# Minibinder variants against cobalamin adenosyltransferase

This site on cobalamin adenosyltransferase from Pseudomonadota posed a chemical problem in two parts: a strand edge offered polar backbone groups, while the adjoining sheet and helix presented mostly nonpolar side chains. A binder had to replace the water around both. All structures and binding effects described here were predicted by computation, and none was measured.

Target sequence: MEAATEKSDKLGIKINAAVTDNGGHLLAFLRMPGAFLHSVDIAIDKAYTAISFGFPTSEWDGILPPGSTLQEGIQTRDRLVSFGGGIPIIVDGQCIGGIGVSGGSEEEDAICAQAGIDAIS

Starting binder sequence: SDDDGPVGALFEVAPGATSPVNQGLVAFLRYYMRVAMLKQAIRQTSSPRLRRRWRRMLRRSQRRLRRAVRRLAAAARAAVAAQ

Predicted starting complex, target first:
Amino acid sequence: MEAATEKSDKLGIKINAAVTDNGGHLLAFLRMPGAFLHSVDIAIDKAYTAISFGFPTSEWDGILPPGSTLQEGIQTRDRLVSFGGGIPIIVDGQCIGGIGVSGGSEEEDAICAQAGIDAIS
Amino acid sequence: SDDDGPVGALFEVAPGATSPVNQGLVAFLRYYMRVAMLKQAIRQTSSPRLRRRWRRMLRRSQRRLRRAVRRLAAAARAAVAAQ
């Protein structure tokens, strides 16, 4: 957890986070001062994407060949997001919701989201 | 805001988040993010007084986060068992 936030002194307070139920419906969000409203929507979409596939969004690049038509199609969908920051919340093999983080770098968002999951397990 | 925090983050709960599982997910996000923000603020401040204050708040928030995680897990298991 502490290693994740040390890598960015500019993580800054400009991030957004969201949590959804297992249907992708927003339950709560946090917006830091200065974070853009669109970044909240992106955090929600990251949570939705992670729930939809049951995998962290950061793992998609390892599954899909780079530059493939399928990868491009997924990345252009309105709600599906293929870059890091989204992680499903799973208890006893059941997805109960998802968490998404946006507004930092892709690595920062993924680290923050993973730390949330690690705190649950 | 929940007062004493190091920054004025906006935290909002969606209408209708009333089930025990959904309330647990909300509580998890609240304390998880508070812990993360406190750790960052402690790292960045040059004030020994603020650092000591925020470390006390951090320990308290970490306890609340652990409690929220236990309650979320219990609520999730109860909801699955009711299906």

The 83-residue binder paired a short strand with target Phe29 and Arg31, laid helix 1 across the sheet, and rested helix 2 against target Val91, Ile96 and Ile120. Each step mutated the reference, meaning the best design up to that point, and was compared with it. Residues belong to the binder unless identified as the target's.

## The sheet face and the paired strand

Step 1, Leu25Asp, was predicted to impair binding severely. Leu25, on helix 1, had nestled among target Val19, Leu27, Ile89 and Ile96, and the variant could not be placed reliably. Burying a carboxylate among these hydrocarbons probably cost hydration with little in return.

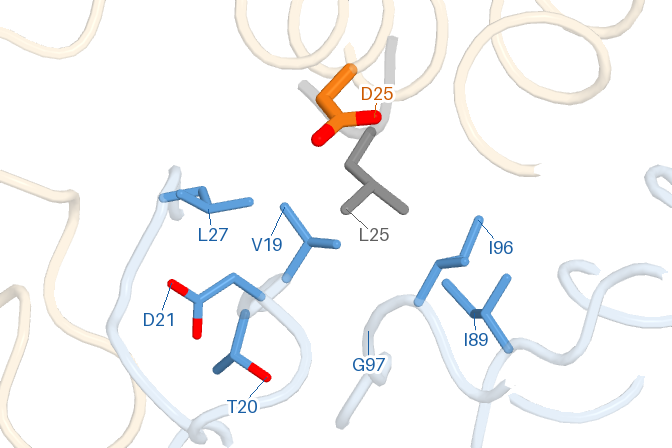
Leu25Asp is overlaid on the earlier pose near target Val19, Leu27, Ile89 and Ile96, with the old side chain gray, the new one orange and target residues blue. The close-ups each come from a single predicted structure, whose polar contacts are dashed; only those that persist from model to model count as bonds in the text.

In step 2, Glu12Tyr+Asn22Met+Arg77Leu ranked far worse. Glu12 had shared a backbone hydrogen bond with target Phe29, Asn22 had touched target Leu27, and Arg77 had formed a salt bridge with target Asp92. No dependable pose emerged, and although leucine could not preserve the salt bridge, the loss could not be assigned to one mutation.

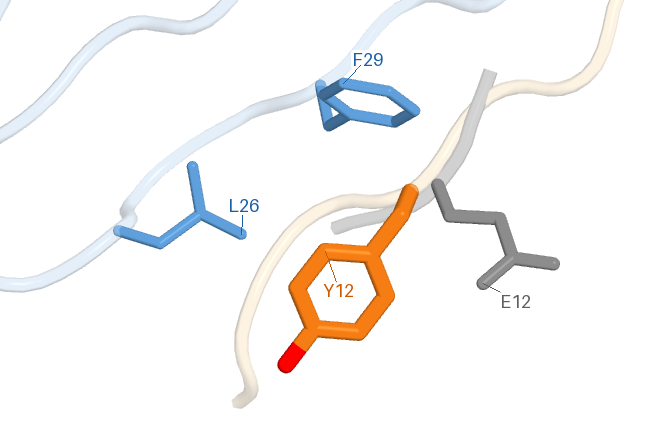
Glu12Tyr is shown with target Leu26 and Phe29.

Glu12Gln+Arg77Asn+Val80Leu, step 3, underperformed in silico. It removed the charges beside target Phe29 and Asp92 and enlarged the residue that had met target Gln94. The binding mode became uncertain, leaving the individual effects unresolved.

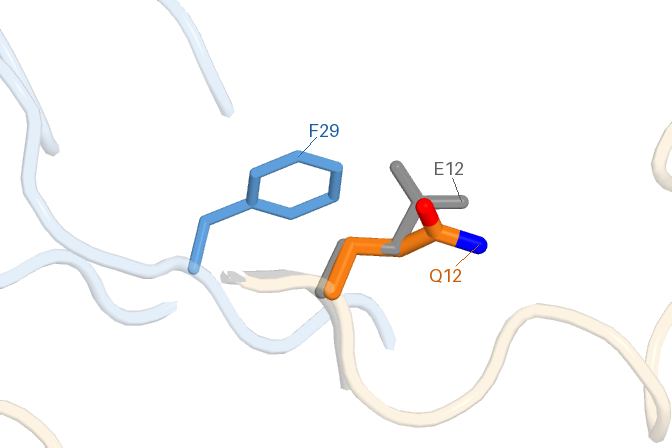
Glu12Gln is laid onto the earlier pose beside target Phe29.

Step 4, Glu12Ile, was predicted to weaken binding greatly. Isoleucine could in principle have kept the backbone bond to target Phe29 and leaned on its ring, yet no convincing complex resulted. The earlier contacts did not explain this.

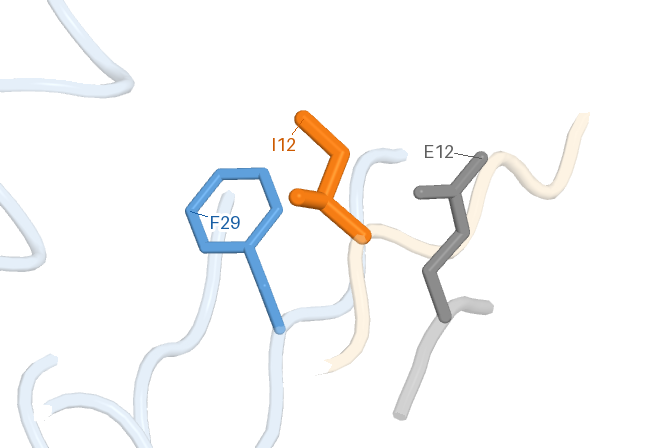
Glu12Ile appears next to target Phe29.

Glu12Tyr alone, step 5, ranked far worse. Its placement was unreliable, so this part of step 2 sufficed to unsettle the starting design. Glutamate may have helped specify how the strand lined up with target Phe29 in this background.

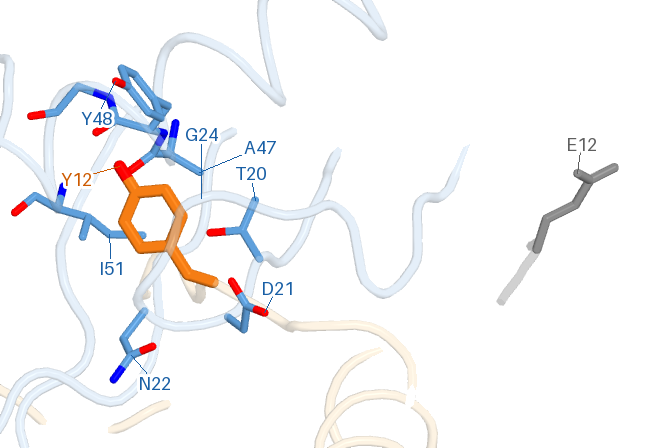
Glu12Tyr is superposed on the earlier pose, with target Thr20, Asp21, Tyr48 and Ile51 among the residues drawn.

Step 6, Val7Leu+Val21Ile+Leu29Arg, was predicted to be strongly deleterious. The valines had only grazed target Met32 and Ile96, respectively, whereas Leu29 had sat on helix 1 amid target Ala17, Ala18, Val19, Ala28, Phe29 and Ile99. A buried arginine was the likeliest reason that no clear pose remained, though it was not tested alone.

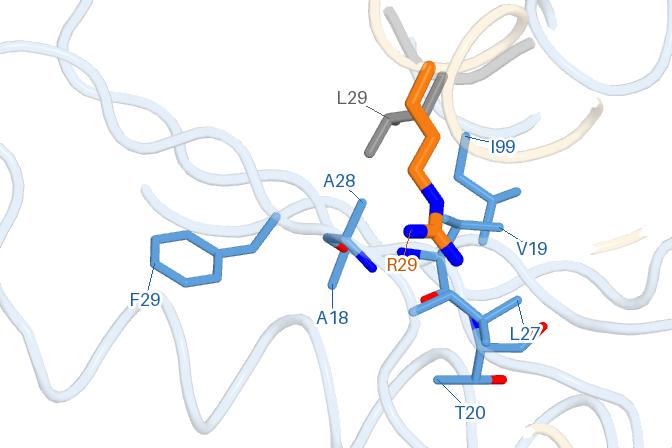
Leu29Arg is overlaid on the earlier pose among target Ala18, Val19, Ala28 and Ile99.

Gly8Val, step 7, underperformed badly in silico. Gly8 had brushed target Pro33 from the loop before the strand, and the variant had no well-defined position. A β-branched side chain may have restricted a backbone shape that glycine allowed.

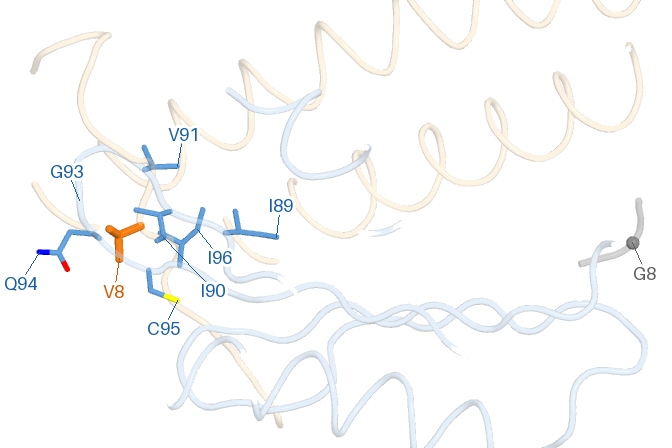
Gly8Val is laid onto the earlier pose, with target Ile89, Val91, Gln94 and Ile96 in view.

In step 8, Val13Phe ranked far worse. Valine had made only light contact with target Leu27 and Ala28. The larger ring perhaps crowded the strand pairing, but the modelled complex was too uncertain to confirm that.

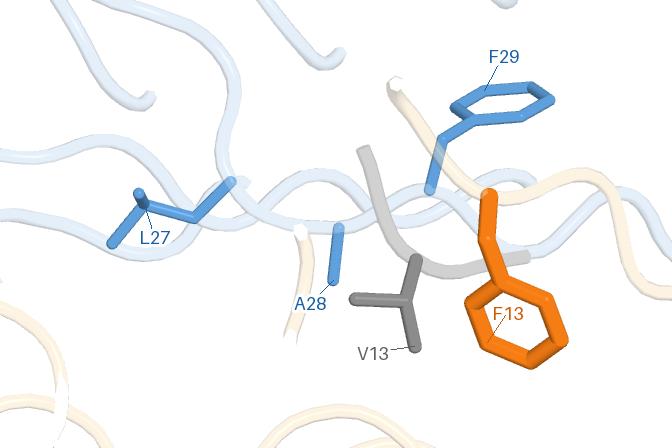
Val13Phe is shown beside target Leu27, Ala28 and Phe29.

## The two binder helices

Step 9, Ala76Leu, was predicted to impair binding sharply. The alanine methyl on helix 2 had rested against target Val91 and Ile96, and the variant lacked a credible pose. Leucine suited those neighbors chemically, so the difficulty may have been space, given how the helix then sat.

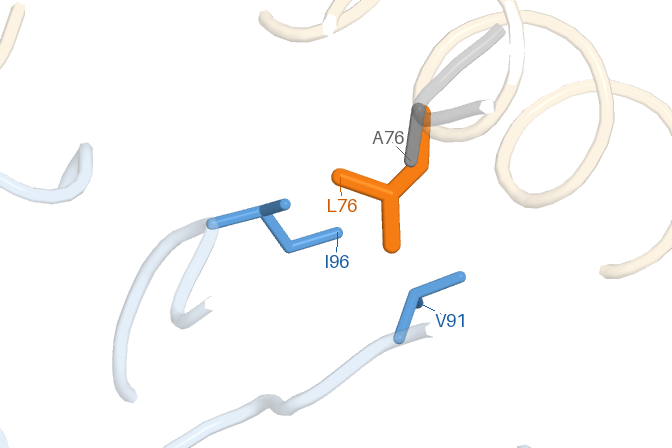
Ala76Leu is superposed on the earlier pose near target Val91 and Ile96.

Tyr32Ser, step 10, outperformed the starting design in silico and became the reference. Tyrosine on helix 1 had contacted target Ile99, Cys112, Ala115 and Gly116, with hydrogen bonds to the target backbone, while serine scarcely reached target Ile99. The binder shifted, however, bringing Leu10 against target Arg31 and Gln40 against target Ile13. A better overall seating apparently outweighed the local losses.

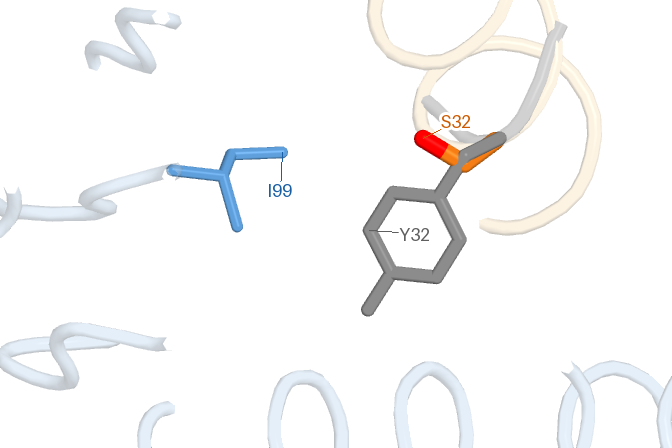
Tyr32Ser is shown near target Ile99, with the old binder laid onto the new pose.

In step 11, Ala76Val ranked far worse than this new reference. Alanine had still touched target Val91 and Ile96, and with valine the binder could not be positioned with confidence. In this background, even a small branched side chain seemed hard to accommodate.

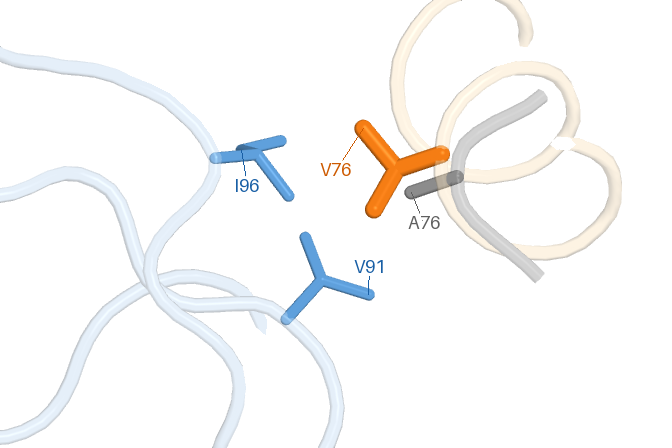
Ala76Val is overlaid on the earlier pose beside target Val91 and Ile96.

Step 12, Ala73Lys, was predicted to strengthen binding and was carried forward. Alanine had hardly reached target Val91. Lysine lay against target Val91 and Ile120 and hydrogen-bonded to the latter's backbone. Its methylene chain and terminal amine plausibly suited a rim where nonpolar side chains met an available carbonyl.

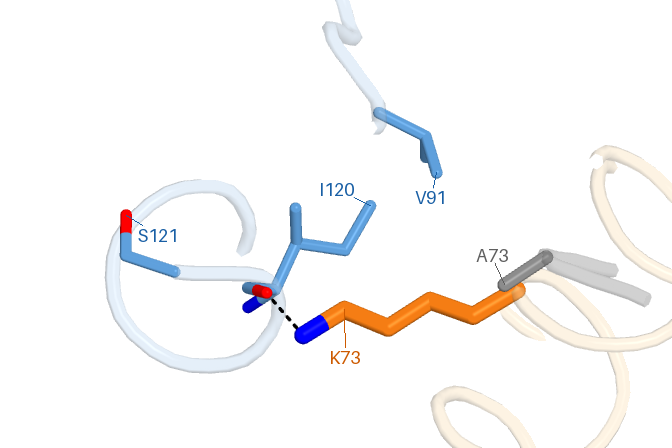
Ala73Lys appears with target Val91, Ile120 and Ser121.

Met33Gln, step 13, was predicted to be highly deleterious. Methionine on helix 1 had covered target Ala17 and Val101, and its replacement left no trustworthy pose. Glutamine offered similar length, so the likely problem was a polar amide on a nonpolar surface.

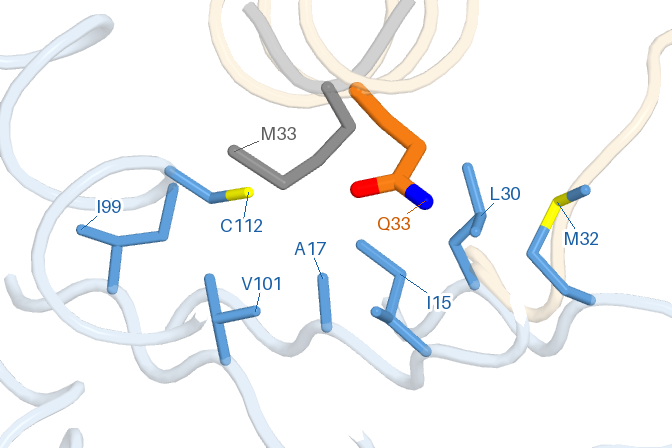
Met33Gln is laid onto the earlier pose among target Ile15, Ala17, Leu30 and Val101.

In step 14, Ala76Val ranked better and joined the reference. Valine kept the contacts with target Val91 and Ile96 and added target Gln94, while Val21 gained target Ile96 and Met33 gained target Cys112. Only Lys73 distinguished this variant from that of step 11, suggesting that the lysine held helix 2 where the extra bulk could be used.

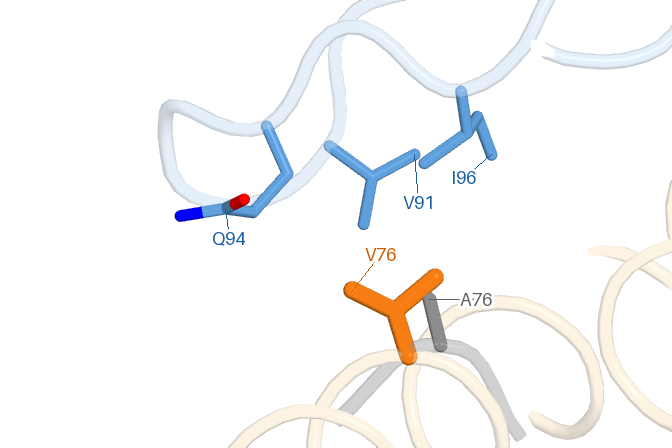
Ala76Val is shown against target Val91, Gln94 and Ile96.

Ser32Phe, step 15, was predicted to be neutral, and serine stayed. The ring made fuller contact, at target Ala115 and Gly116, and the pose moved so that Met33 reached target Ile15 and Leu30. Meanwhile Leu25, Phe28 and Leu29 lost target Val19, Ile89 and Ile99, respectively. Gains and losses appeared to cancel.

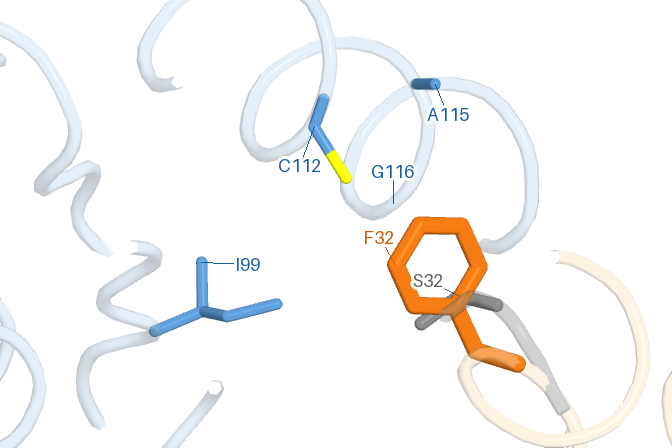
Ser32Phe appears with target Ile99, Cys112, Ala115 and Gly116.

## The strand and its flanking loops

Step 16, Gly8Tyr+Phe11Met+Val13Tyr, ranked worse. In the reference, Gly8 had skimmed target Leu30 through Pro33, and Phe11 and Val13 had made backbone bonds to target Phe29 and Leu27. Met11 and Tyr13 lacked those bonds and touched target Leu30 and Ala28 instead, while Tyr8 reached target Ala4. Ala17 and Ala36 gained contacts, but those acquired by Val21 and Met33 in step 14 disappeared. Altered strand alignment may have contributed, with no single mutation identifiable as the cause.

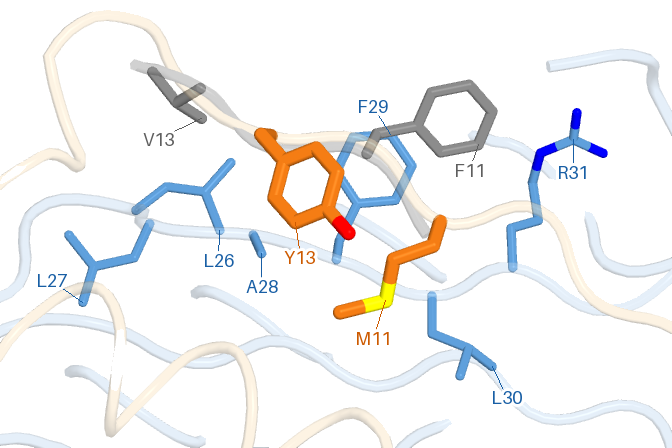
Phe11Met and Val13Tyr are shown along target Leu26 through Arg31.

Glu12Tyr, step 17, ranked about level with the reference and was not kept. Glu12 now only brushed target Leu27 and Ala28, whereas tyrosine lay against target Phe29 and bonded to its backbone. Pro6 also met target Met32, and Arg53 formed a salt bridge with target Asp9, without net benefit. The contrast with step 5 suggested that better-seated helices had made this position more tolerant.

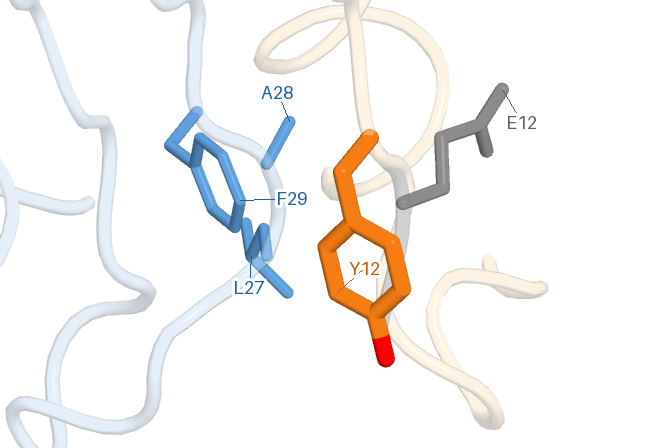
Glu12Tyr appears beside target Leu27, Ala28 and Phe29.

## The surface around target Ile89 and Ile96

Step 18, Leu72Gly, was predicted to weaken binding. Leucine had covered target Ile96, but glycine made no lasting contact, and Lys73 lost its packing against target Ile120. New contacts from Leu10 to target Arg31 and Phe28 to target Ile99 did not compensate. Reduced nonpolar burial and a more flexible helix 2 were both plausible causes.

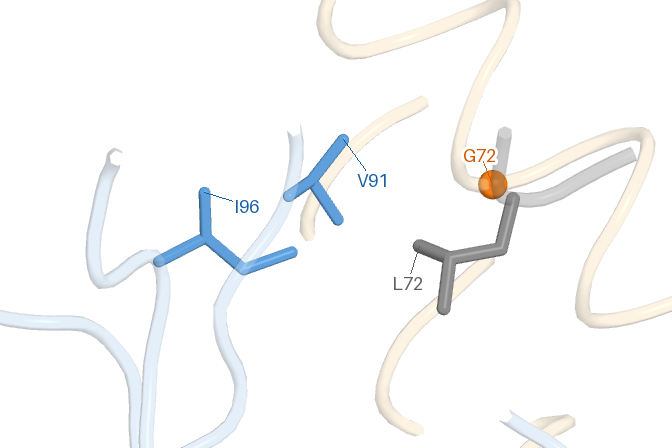
Leu72Gly is shown near target Val91 and Ile96.

Gly8Asn+Phe28Trp+Val76Phe, step 19, was predicted to improve binding and was retained. Trp28 kept phenylalanine's contacts with target Ile89, Gly116, Ile117 and Ile120, added target Val19 and Ile99, and hydrogen-bonded to the backbone of target Gly116. Phe76 had the same partners as valine, and Asn8 only grazed target Pro33. Val7 gained target Ser8, Ile13 and Met32, while Val21 and Leu29 lost some packing. The broad indole with its NH donor offered a reasonable explanation, but the three mutations were never separated.

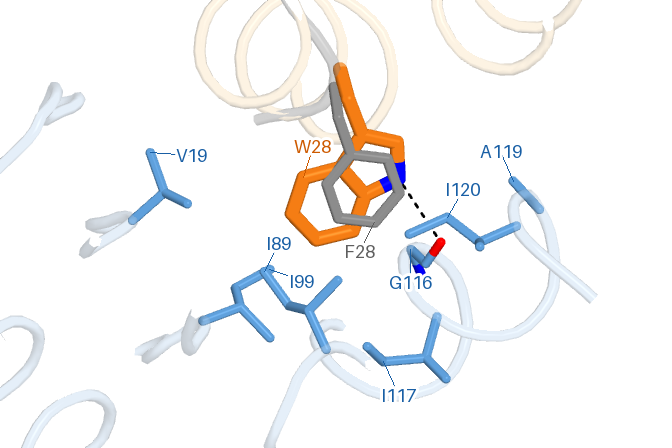
Phe28Trp is shown among target Val19, Ile89, Ile99, Gly116 and Ile120.

## The whole interface

The best design carried Gly8Asn+Phe28Trp+Tyr32Ser+Ala73Lys+Ala76Phe. It ranked far better than the start, and its interface was predicted with confidence.

Final binder sequence: SDDDGPVNALFEVAPGATSPVNQGLVAWLRYSMRVAMLKQAIRQTSSPRLRRRWRRMLRRSQRRLRRAVRRLKAAFRAAVAAQ

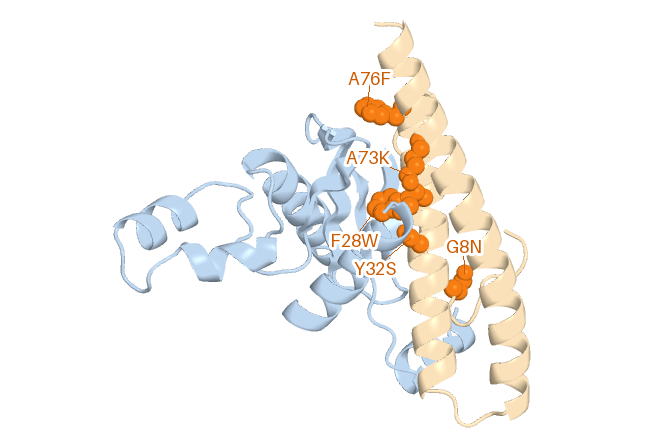
The final complex is shown with the target pale blue, the binder pale orange and side chains that differ from the start as orange spheres.

The predictions favored a nonpolar face on helix 1, with Leu25, Leu29 and Met33 over the target sheet and a large aromatic at position 28 between target Ile89 and Ile120. Position 32 needed no bulk: serine ranked above tyrosine and, later, level with phenylalanine. Along the strand edge, the favored design used backbone bonds from Leu10, Glu12 and Ala14 to target Arg31, Phe29 and Leu27.

On helix 2, the predictions favored Leu72 against target Ile96 and Lys73 reaching the backbone of target Ile120. A larger hydrophobic residue at position 76 was favored only once Lys73 was present. Arg77 retained its salt bridge to target Asp92, though its contribution was never isolated.

The predictions argued against charged or polar groups in the nonpolar center, glycine at position 72, valine at position 8 and aromatic residues at position 13. Results at positions 12 and 76 depended on the rest of the binder, so neither supported a rule drawn from a single background.